Researcher: The target is a carrier domain-containing protein from Stenotrophomonas: MSGPDTPASGVRPLIALVTGSIAVADIRHGDRLVEDLGMDSLEIADLLVEIEERFEVVITVDALAGARTVAELEATVRRLQCATG

The starting binder is an antibody Fv: VH: EVQLVESGGGLVQPGGSLRLSCAASGFTLSDHAMNWVRQAPGKGLEWVGEIRSSVSGGTTHYAESVKGRFTISRDDSKNSLYLQMNSLKTEDTAVYYCARLEDSDYDLFGSPAGFDPWGQGTTVTVSS VL: DIVMTQTPLSLSVTPGQPASISCKSSQSEGYEVFSIDLNWVLQKPGQSPQRLIYEASKRASGVPDRFSGSGSGTDFTLKISRVEAEDVGVYYCMQSSKPPTFGQGTKLEIK

Co-folded model of the target and the binder:
């Protein structure tokens, strides 16, 4: 398991999946989910469901509130994976 | 073979305009984020701007130093990228490169893998 | 914008000896964003830039294994275990997480 500056693999493909309109290669780790990728609340909810299923984690409202960029979300997922070990 | 070839550089006076072209071969340009990077004489590399893939809406982003003066576009029928430069200043003098932002791999677990390929560059000189 | 700071800016190395180049990203944008978006670019004399390292530590195709990248947080390093004459050029670190930015470059020369 990598350190906190190594995001969880597979989150960007899930963003591409739930949006259906953004190529994985166009999803940058510094992009903000809402302001830069244009995700709405339904897409974000779908993303969280996919993340919880893929990574077998539970994302709390507090954990989500601190994750406005792709990188921050990936780091949150990685931390949650480590906590369940 | 994957290649990028820039053209359209030249000598232009301050306040003038110039359009650079970048022809892609060996891949479909519009499937990728494409970038312009410049290098002033004797200086380092400076990012100029990008256009994201057409799937992602072809959104453009620019360095603050060129915002409002430069416009990136592409023409899918010619597999070509363009940089329209207006209100040119002497500090815009540089070699201009186009570059593709590479996908890291097909398993989708990495990040974008940097710029590859780069073109050979085209020189813009802004001088009285 | 994220500022990338390289040290040293110039490096003279005897052939066969190791070389090390440091790249530090600014703290104003948050350090987690940079770890896997860190790239190294080489520009040999008279040539276009070429990709050397991506995701901080992965070598581009055709890059010899004497080149290695490492680092996390805001501190990154490029190492050449044994410098060869063909390694001369300017090395840039670059981040691709937000608007891409380059370090100032490190010129590597043979003495």
């Amino acid at each position: 398991m990598s350190g906190p500056d190594t995001p969880a693999s597979g989150v960007r493909p899930l963003i591409a999946l739930v949006t259906g309109s953004i190529a994985v290669a166009d999803i940058r780790h510094g992009d903000r989910l809402v302001e830069d990728l244009g995700m709405d609340s339904l897409e974000i909810a779908d993303l969280l469901v996919e993340i919880e299923e893929r990574f077998e984690v539970v994302i709390t409202v507090d954990a989500l509130a601190g994750a406005r960029t792709v990188a921050e979300l990936e780091a949150t997922v990685r931390r949650l994976q480590c906590a369940t070990g | 073979e994957v290649q990028l070839v820039e053209s359209g550089g030249g000598l232009v006076q301050p306040g003038g305009s110039l359009r650079l072209s970048c022809a892609a071969s060996g891949f479909t340009l519009s499937d990728h984020a494409m970038n312009w990077v410049r290098q002033a004489p004797g200086k380092g590399l400076e990012w100029v701007g990008e256009i994201r893939s057409s799937v992602s809406g072809g959104t453009t982003h620019y360095a603050e130093s060129v915002k409002g003066r430069f416009t990136i576009s592409r023409d899918d029928s010619k597999n070509s990228l363009y940089l329209q430069m207006n209100s040119l200043k002497t500090e815009d003098t540089a070699v201009y490169y186009c570059a593709r932002l590479e996908d890291s791999d097909y398993d989708l677990f990495g990040s974008p893998a940097g710029f590859d390929p780069w073109g050979q560059g085209t020189t813009v000189t802004v001088s009285s | 914008d994220i500022v990338m700071t390289q040290t040293p800016l110039s490096l003279s190395v005897t052939p066969g000896q190791p070389a090390s180049i440091s790249c530090k990203s600014s703290q104003s944008e948050g350090y987690e964003v940079f770890s896997i978006d860190l790239n190294w670019v080489l520009q040999k004399p008279g040539q276009s830039p070429q990709r050397l390292i991506y995701e901080a530590s992965k070598r581009a195709s055709g890059v010899p294994d004497r080149f290695s990248g490492s680092g996390s947080g805001t501190d990154f390093t490029l190492k050449i275990s044994r410098v060869e004459a063909e390694d001369v050029g300017v090395y840039y670190c670059m981040q691709s997480s937000k608007p891409p930015t380059f370090g100032q470059g490190t010129k590597l020369e043979i003495k």

Where do they meet?

Modeller: Mainly along target residues I22 to D31. With H: and L: marking the sequentially numbered heavy and light chains, and target residues unprefixed, CDR-H2 engages the charged D26, R28 and D31, while the light chain covers H29 and G30. CDR-H3 reaches R12 on a helix. All structures and binding outcomes here are computed predictions, with no measurements behind them.

Researcher: H:S53 and H:S56 both hydrogen-bond to D26, and H:S111 grazes R12. Should H:S53N, H:S56Y and H:S111H go into affinity maturation?

Modeller: No; predicted binding falls sharply, and no reliable pose emerges. Larger side chains may disrupt the bonds around D26, though this trial cannot separate the changes.

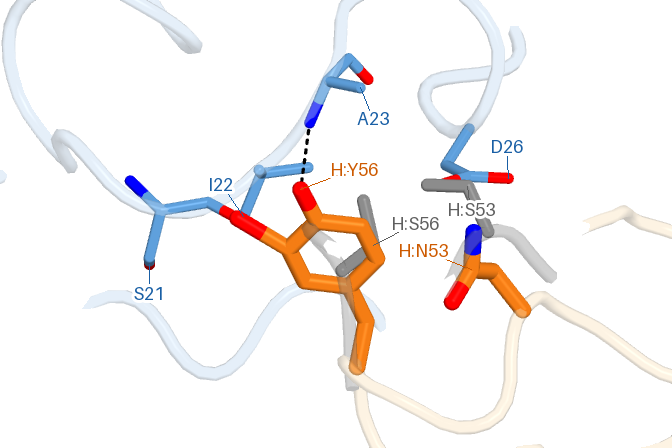
H:S56Y and H:S53N near S21, I22, A23 and D26, with old side chains gray, new ones orange and target residues blue. Only one of the repeated predictions is pictured each time, with dashes for its possible hydrogen bonds; some don't hold up in repeat predictions, and the text doesn't count them.

Researcher: H:V55 rests against A23, L:I36 against H29, and L:S97 hydrogen-bonds to the G30 backbone. Would H:V55P, L:I36Y and L:S97L alter binding?

Modeller: Yes, it is predicted to be much weaker. The binder has no dependable placement, so the contacts cannot tell us which change is responsible.

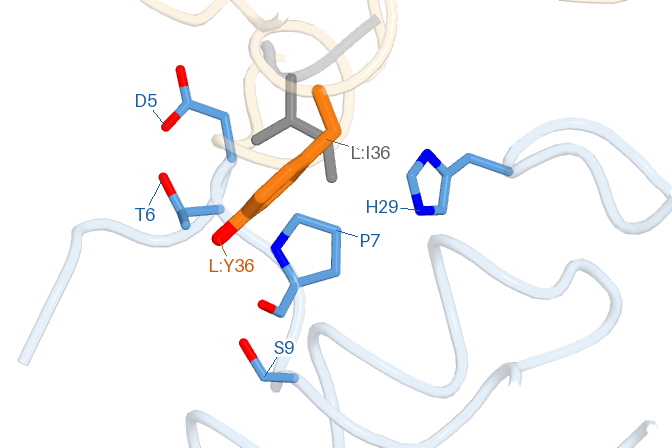
L:I36Y overlaid on the earlier pose, near target T6, P7, S9 and H29.

Researcher: H:R52 forms a salt bridge with D31, bonds to the D26 backbone and lies against R28. What happens with H:R52N?

Modeller: Predicted binding deteriorates greatly, leaving no credible pose. Asparagine is short and neutral, so it probably sacrifices the D31 pairing, which appears to outweigh any repulsion from R28.

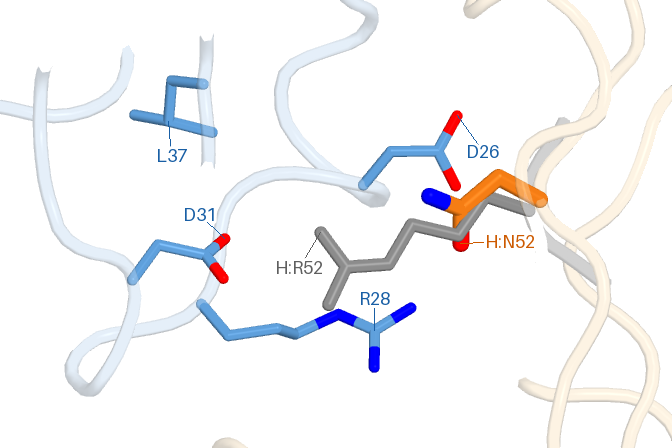
H:R52N with target D26, R28, D31 and L37.

Researcher: H:S56 touches I22 and hydrogen-bonds to D26 and the A23 backbone. Is H:S56T predicted to be the better binder?

Modeller: Yes, predicted better, and it becomes the working design. Threonine keeps the hydroxyl and the same contacts. Its extra methyl may steady the side chain or improve the fit, although the contacts alone don't explain the gain.

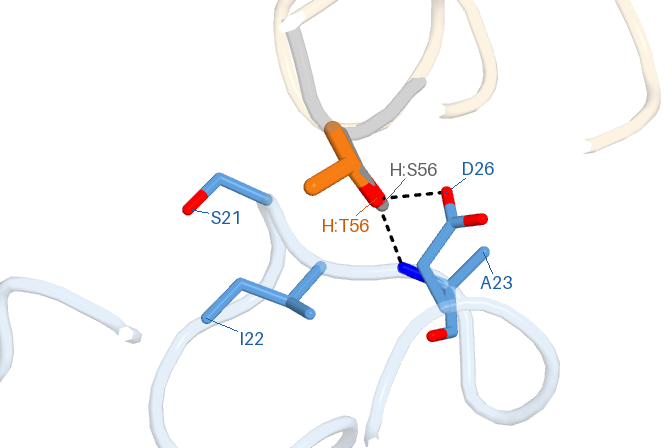
H:S56T beside target S21, I22, A23 and D26.

Researcher: H:S53 holds D26 through both backbone and side chain. Does H:S53N alone impair binding?

Modeller: Yes, severely in the prediction, with no settled pose. Asparagine can hydrogen-bond too, but its longer reach probably misfits a spacing suited to serine. This change could account for the first trial's loss.

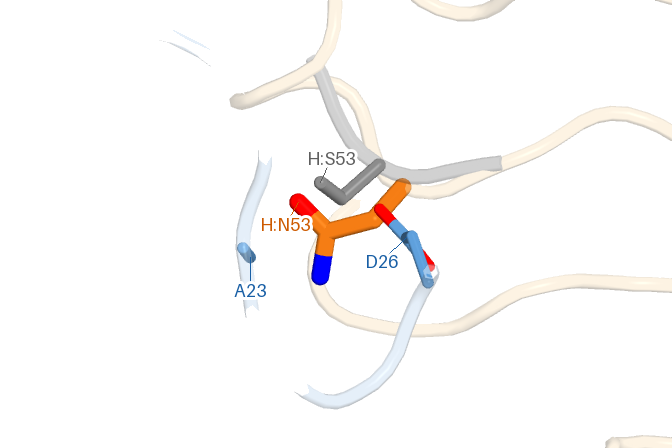
H:S53N beside target A23 and D26.

Researcher: H:S111 only brushes R12, and L:V33 has no lasting contact. Should H:S111Y with L:V33I go forward?

Modeller: No; the pair is predicted to undermine binding badly, and the pose is uncertain. Tyrosine might crowd the interface, but such sparse original contacts explain little.

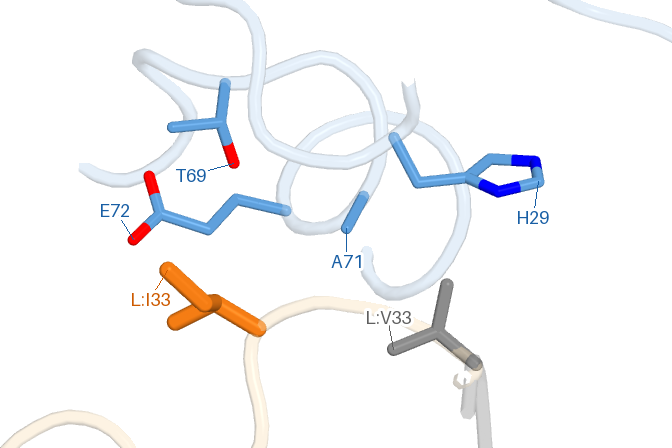
L:V33I overlaid on the earlier pose, near target H29, T69, A71 and E72.

Researcher: The H:G110 backbone bonds to R12, and L:S97 to the G30 backbone. Would H:G110W with L:S97N bind any differently?

Modeller: Yes, far more weakly as modelled, without a trustworthy pose. A bulky indole could distort CDR-H3, or asparagine could spoil the G30 bond.

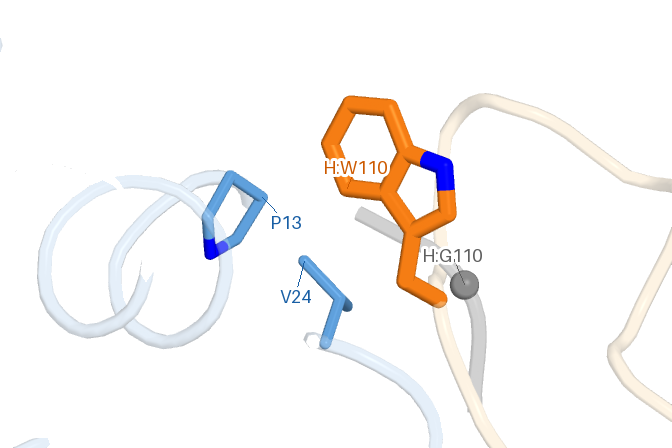
H:G110W with target P13 and V24.

Researcher: Back to H:R52, which spans D26, R28 and D31. What happens with H:R52Q?

Modeller: Predicted binding drops steeply, and no clear pose remains. Glutamine is longer than asparagine but equally neutral, suggesting that arginine's charge or full reach matters.

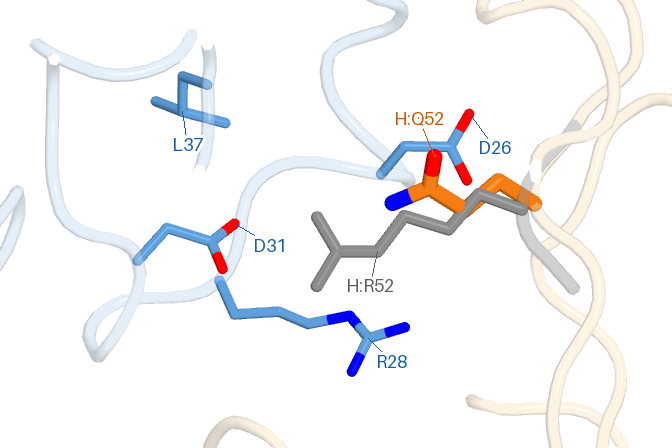
H:R52Q with target D26, R28, D31 and L37.

Researcher: H:E50 forms a salt bridge with R28, while L:K58 has no regular target partner. Is H:E50M with L:K58T the better binder?

Modeller: No, predicted far worse, with its placement unresolved. Methionine cannot balance the charge on R28, which is the likelier cause, though neither change is isolated.

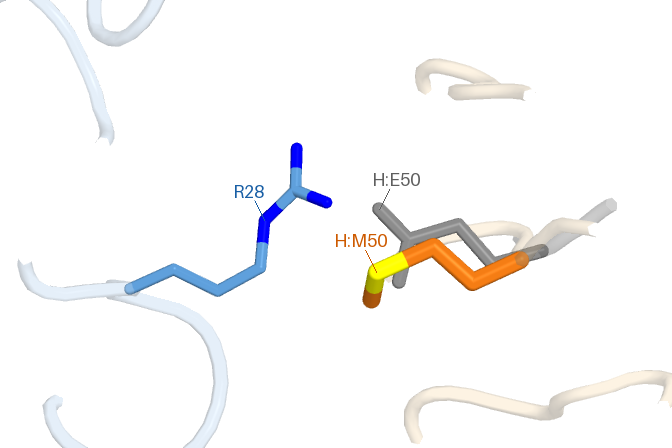
H:E50M beside target R28.

Researcher: H:F109 lies against P7, G10 and P13, and L:D37 hydrogen-bonds to H29. Do H:F109Y and L:D37N, plus L:K58L outside the contacts, impair binding?

Modeller: Yes, predicted binding is heavily impaired, with no convincing pose. The histidine may prefer a carboxylate partner, or the tyrosine hydroxyl may suit the proline-rich patch poorly.

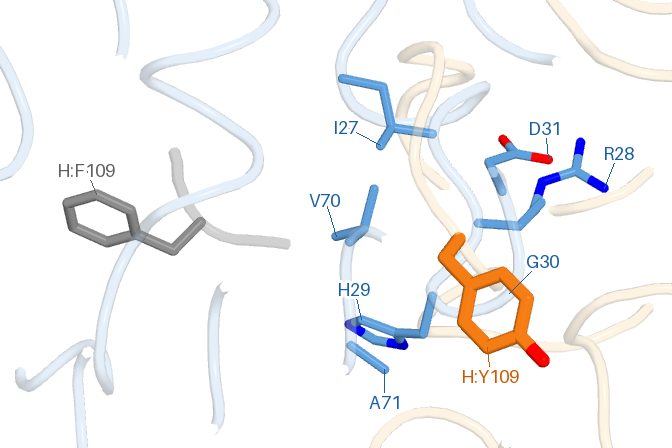
H:F109Y overlaid on the earlier pose, with target I27 to D31, V70 and A71.

Researcher: L:E55, in CDR-L2, makes no consistent target contact. Should L:E55R go into maturation?

Modeller: Optional; predicted binding is about the same, and the working design keeps glutamate. Arginine finds no stable partner either, probably why reversing the charge matters so little.

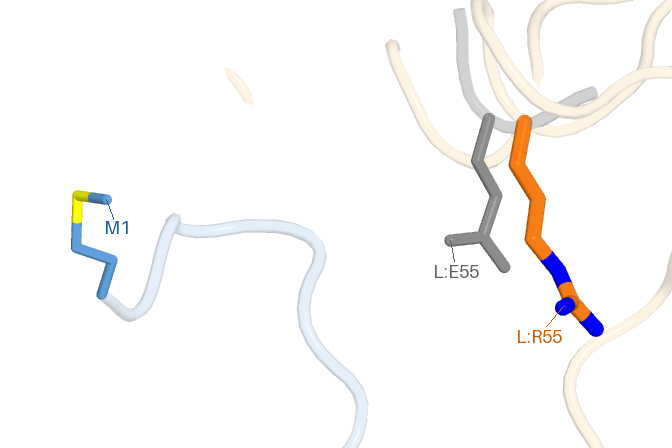
L:E55R with target M1.

Researcher: Again H:F109 meets the prolines, L:D37 holds H29 and L:K58 lacks a partner. Would H:F109Y, L:D37Y and L:K58S change binding?

Modeller: Yes, it is expected to be much weaker, and the pose is unreliable. Both trials containing H:F109Y also replace L:D37 and L:K58, so their effects remain entangled.

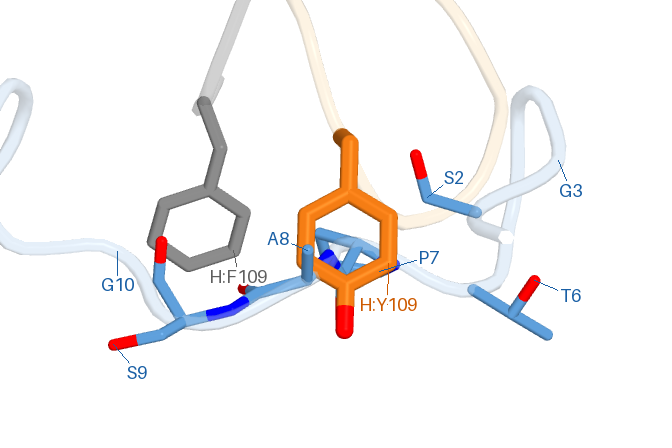
H:F109Y overlaid on the earlier pose, near target S2, G3 and T6 to G10.

Researcher: H:D103 skims A25, and L:D37 bonds to H29. What happens with H:D103E and L:D37Q?

Modeller: Modelled binding deteriorates drastically, with no firm pose. Every replacement of L:D37 so far accompanies a large loss, which points to its H29 bond, though other changes are always present.

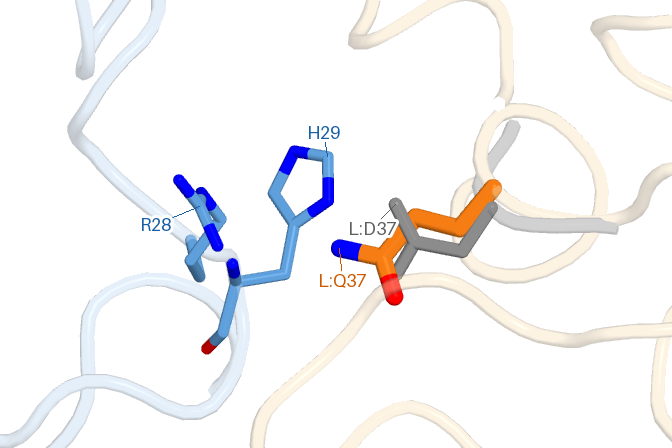
L:D37Q overlaid on the earlier pose, beside target R28 and H29.

Researcher: H:G110 bonds to R12 through its backbone, and L:I36 now only grazes H29. Is H:G110D with L:I36W the better binder?

Modeller: No, predicted comparable, so neither is kept. Aspartate preserves the R12 bond, which needs no particular side chain. Tryptophan settles against H29 and H:L101 regains contact with R28, yet the added packing brings no evident advantage.

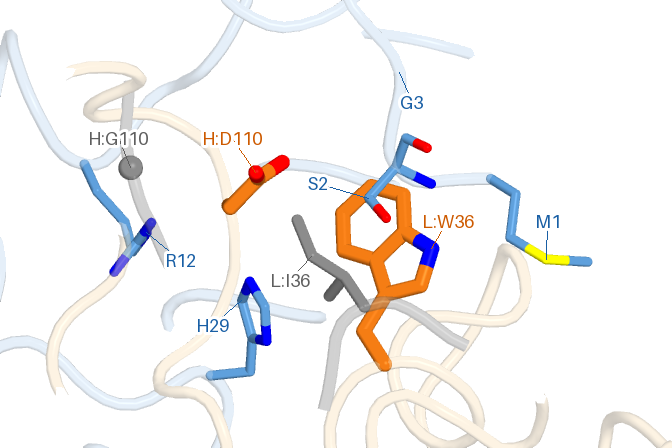
L:I36W and H:G110D with target M1, S2, G3, R12 and H29.

Researcher: H:F109 covers P7, G10 and P13, while L:I36 scarcely reaches H29. Does H:F109L with L:I36L impair binding?

Modeller: No, predicted binding improves, and both join the working design. The pose shifts: L:L36 packs against H29, H:L101 meets R28, and H:L109 has no persistent contact. Leucine's different branching may suit H29, or removing the phenyl ring may let the binder reseat.

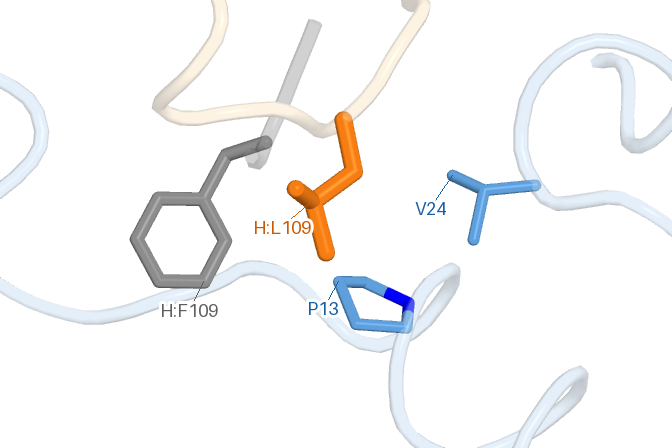
H:F109L near target P13 and V24, with the old binder overlaid on the new pose.

Researcher: L:S97 bonds to the G30 backbone, L:K98 touches G30 and forms salt bridges with D31 and D36, and L:P99 has no sustained contact. Should L:S97I, L:K98R and L:P99L go forward?

Modeller: Yes; they are predicted to boost binding and enter the working design. The pose moves again, and H:L101 leaves R28. L:I97 lies against H29 and makes backbone-to-backbone bonds with H29 and G30. L:R98 bonds to R28 through its backbone, touches G30 and D31, and keeps the D36 salt bridge despite the positive R32 nearby. L:L99 still lacks a partner. Losing proline may free CDR-L3 to align with the target loop, but the credit belongs to the set.

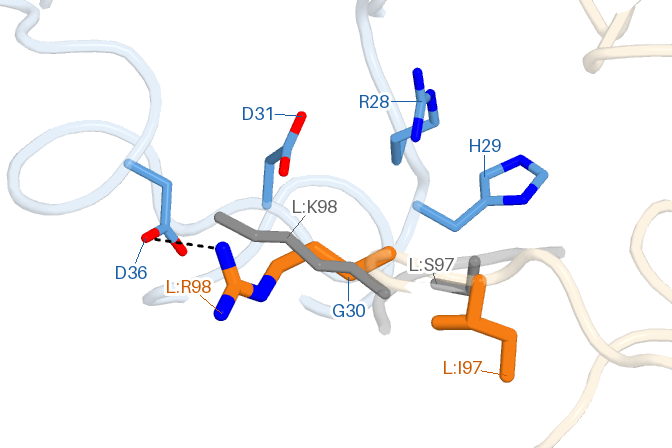
L:K98R and L:S97I with target R28 to D31 and D36.

Researcher: H:R52 still engages D26, R28 and D31, H:V55 touches A23, and H:G110 bonds to R12. Would H:R52N, H:V55M and H:G110D bind differently?

Modeller: Yes, more weakly by prediction, so the working design stands. In a shifted pose, H:N52 touches D26 and hydrogen-bonds to R28, but the D31 bridge and D26 backbone bond are gone, as is the bond from L:R98 to R28. H:M55 and H:D110 keep their predecessors' contacts, making the lost arginine the likeliest cause.

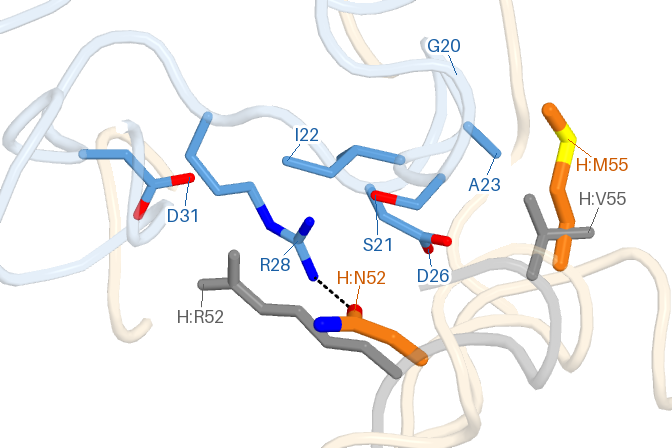
H:R52N and H:V55M with target residues including A23, D26, R28 and D31.

Researcher: H:E50 pairs with R28, and H:D107 lightly touches P13. What happens with H:E50S and H:D107K?

Modeller: Predicted binding deteriorates greatly, and no pose is well supported. Like methionine, serine cannot form the R28 salt bridge, although the charge reversal in CDR-H3 may also contribute.

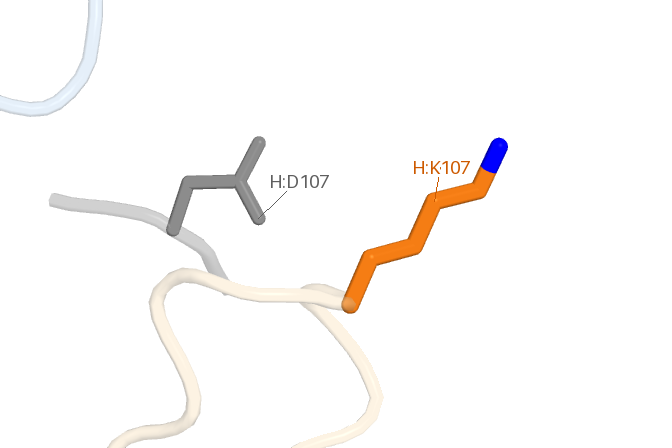
H:D107K overlaid on the earlier pose, with no target residue close enough to draw.

Researcher: Which design is best overall?

Modeller: The one carrying H:S56T, H:F109L, L:I36L, L:S97I, L:K98R and L:P99L. It is predicted to bind far better than the start, with moderate confidence in its interface: VH: EVQLVESGGGLVQPGGSLRLSCAASGFTLSDHAMNWVRQAPGKGLEWVGEIRSSVTGGTTHYAESVKGRFTISRDDSKNSLYLQMNSLKTEDTAVYYCARLEDSDYDLLGSPAGFDPWGQGTTVTVSS VL: DIVMTQTPLSLSVTPGQPASISCKSSQSEGYEVFSLDLNWVLQKPGQSPQRLIYEASKRASGVPDRFSGSGSGTDFTLKISRVEAEDVGVYYCMQSIRLPTFGQGTKLEIK

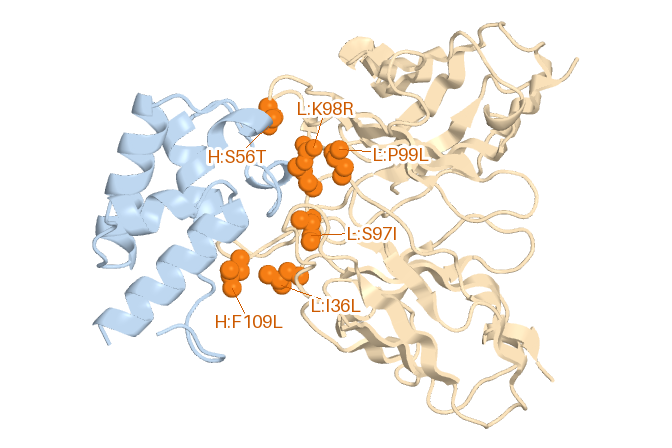
The final complex, with the target pale blue, the binder pale orange and changed side chains as orange spheres.

Researcher: What does this target want from a binder?

Modeller: The predictions favor matched charges at the centre: glutamate at H:50 for R28 and arginine at H:52 for D31. Around D26 they favor small hydroxyl side chains, serine at H:53 and threonine at H:56, with H:V55 against A23.

At target H29 they favor L:D37 as a hydrogen-bond partner, with hydrophobic packing from L:F34, L:L36 and L:I97, while L:R98 reaches the acidic D36. These light-chain preferences are less certain, since they rest on grouped changes or contacts alone. CDR-H3 adds the H:G110 backbone bond to R12 and, in the final model, H:L108 and H:L109 against A8 and S9.

The predictions argue against neutralizing H:R52 or lengthening H:S53 to asparagine, and probably against removing the acids H:E50 and L:D37. Large aromatics also deserve caution, as no trial introducing one improves predicted binding.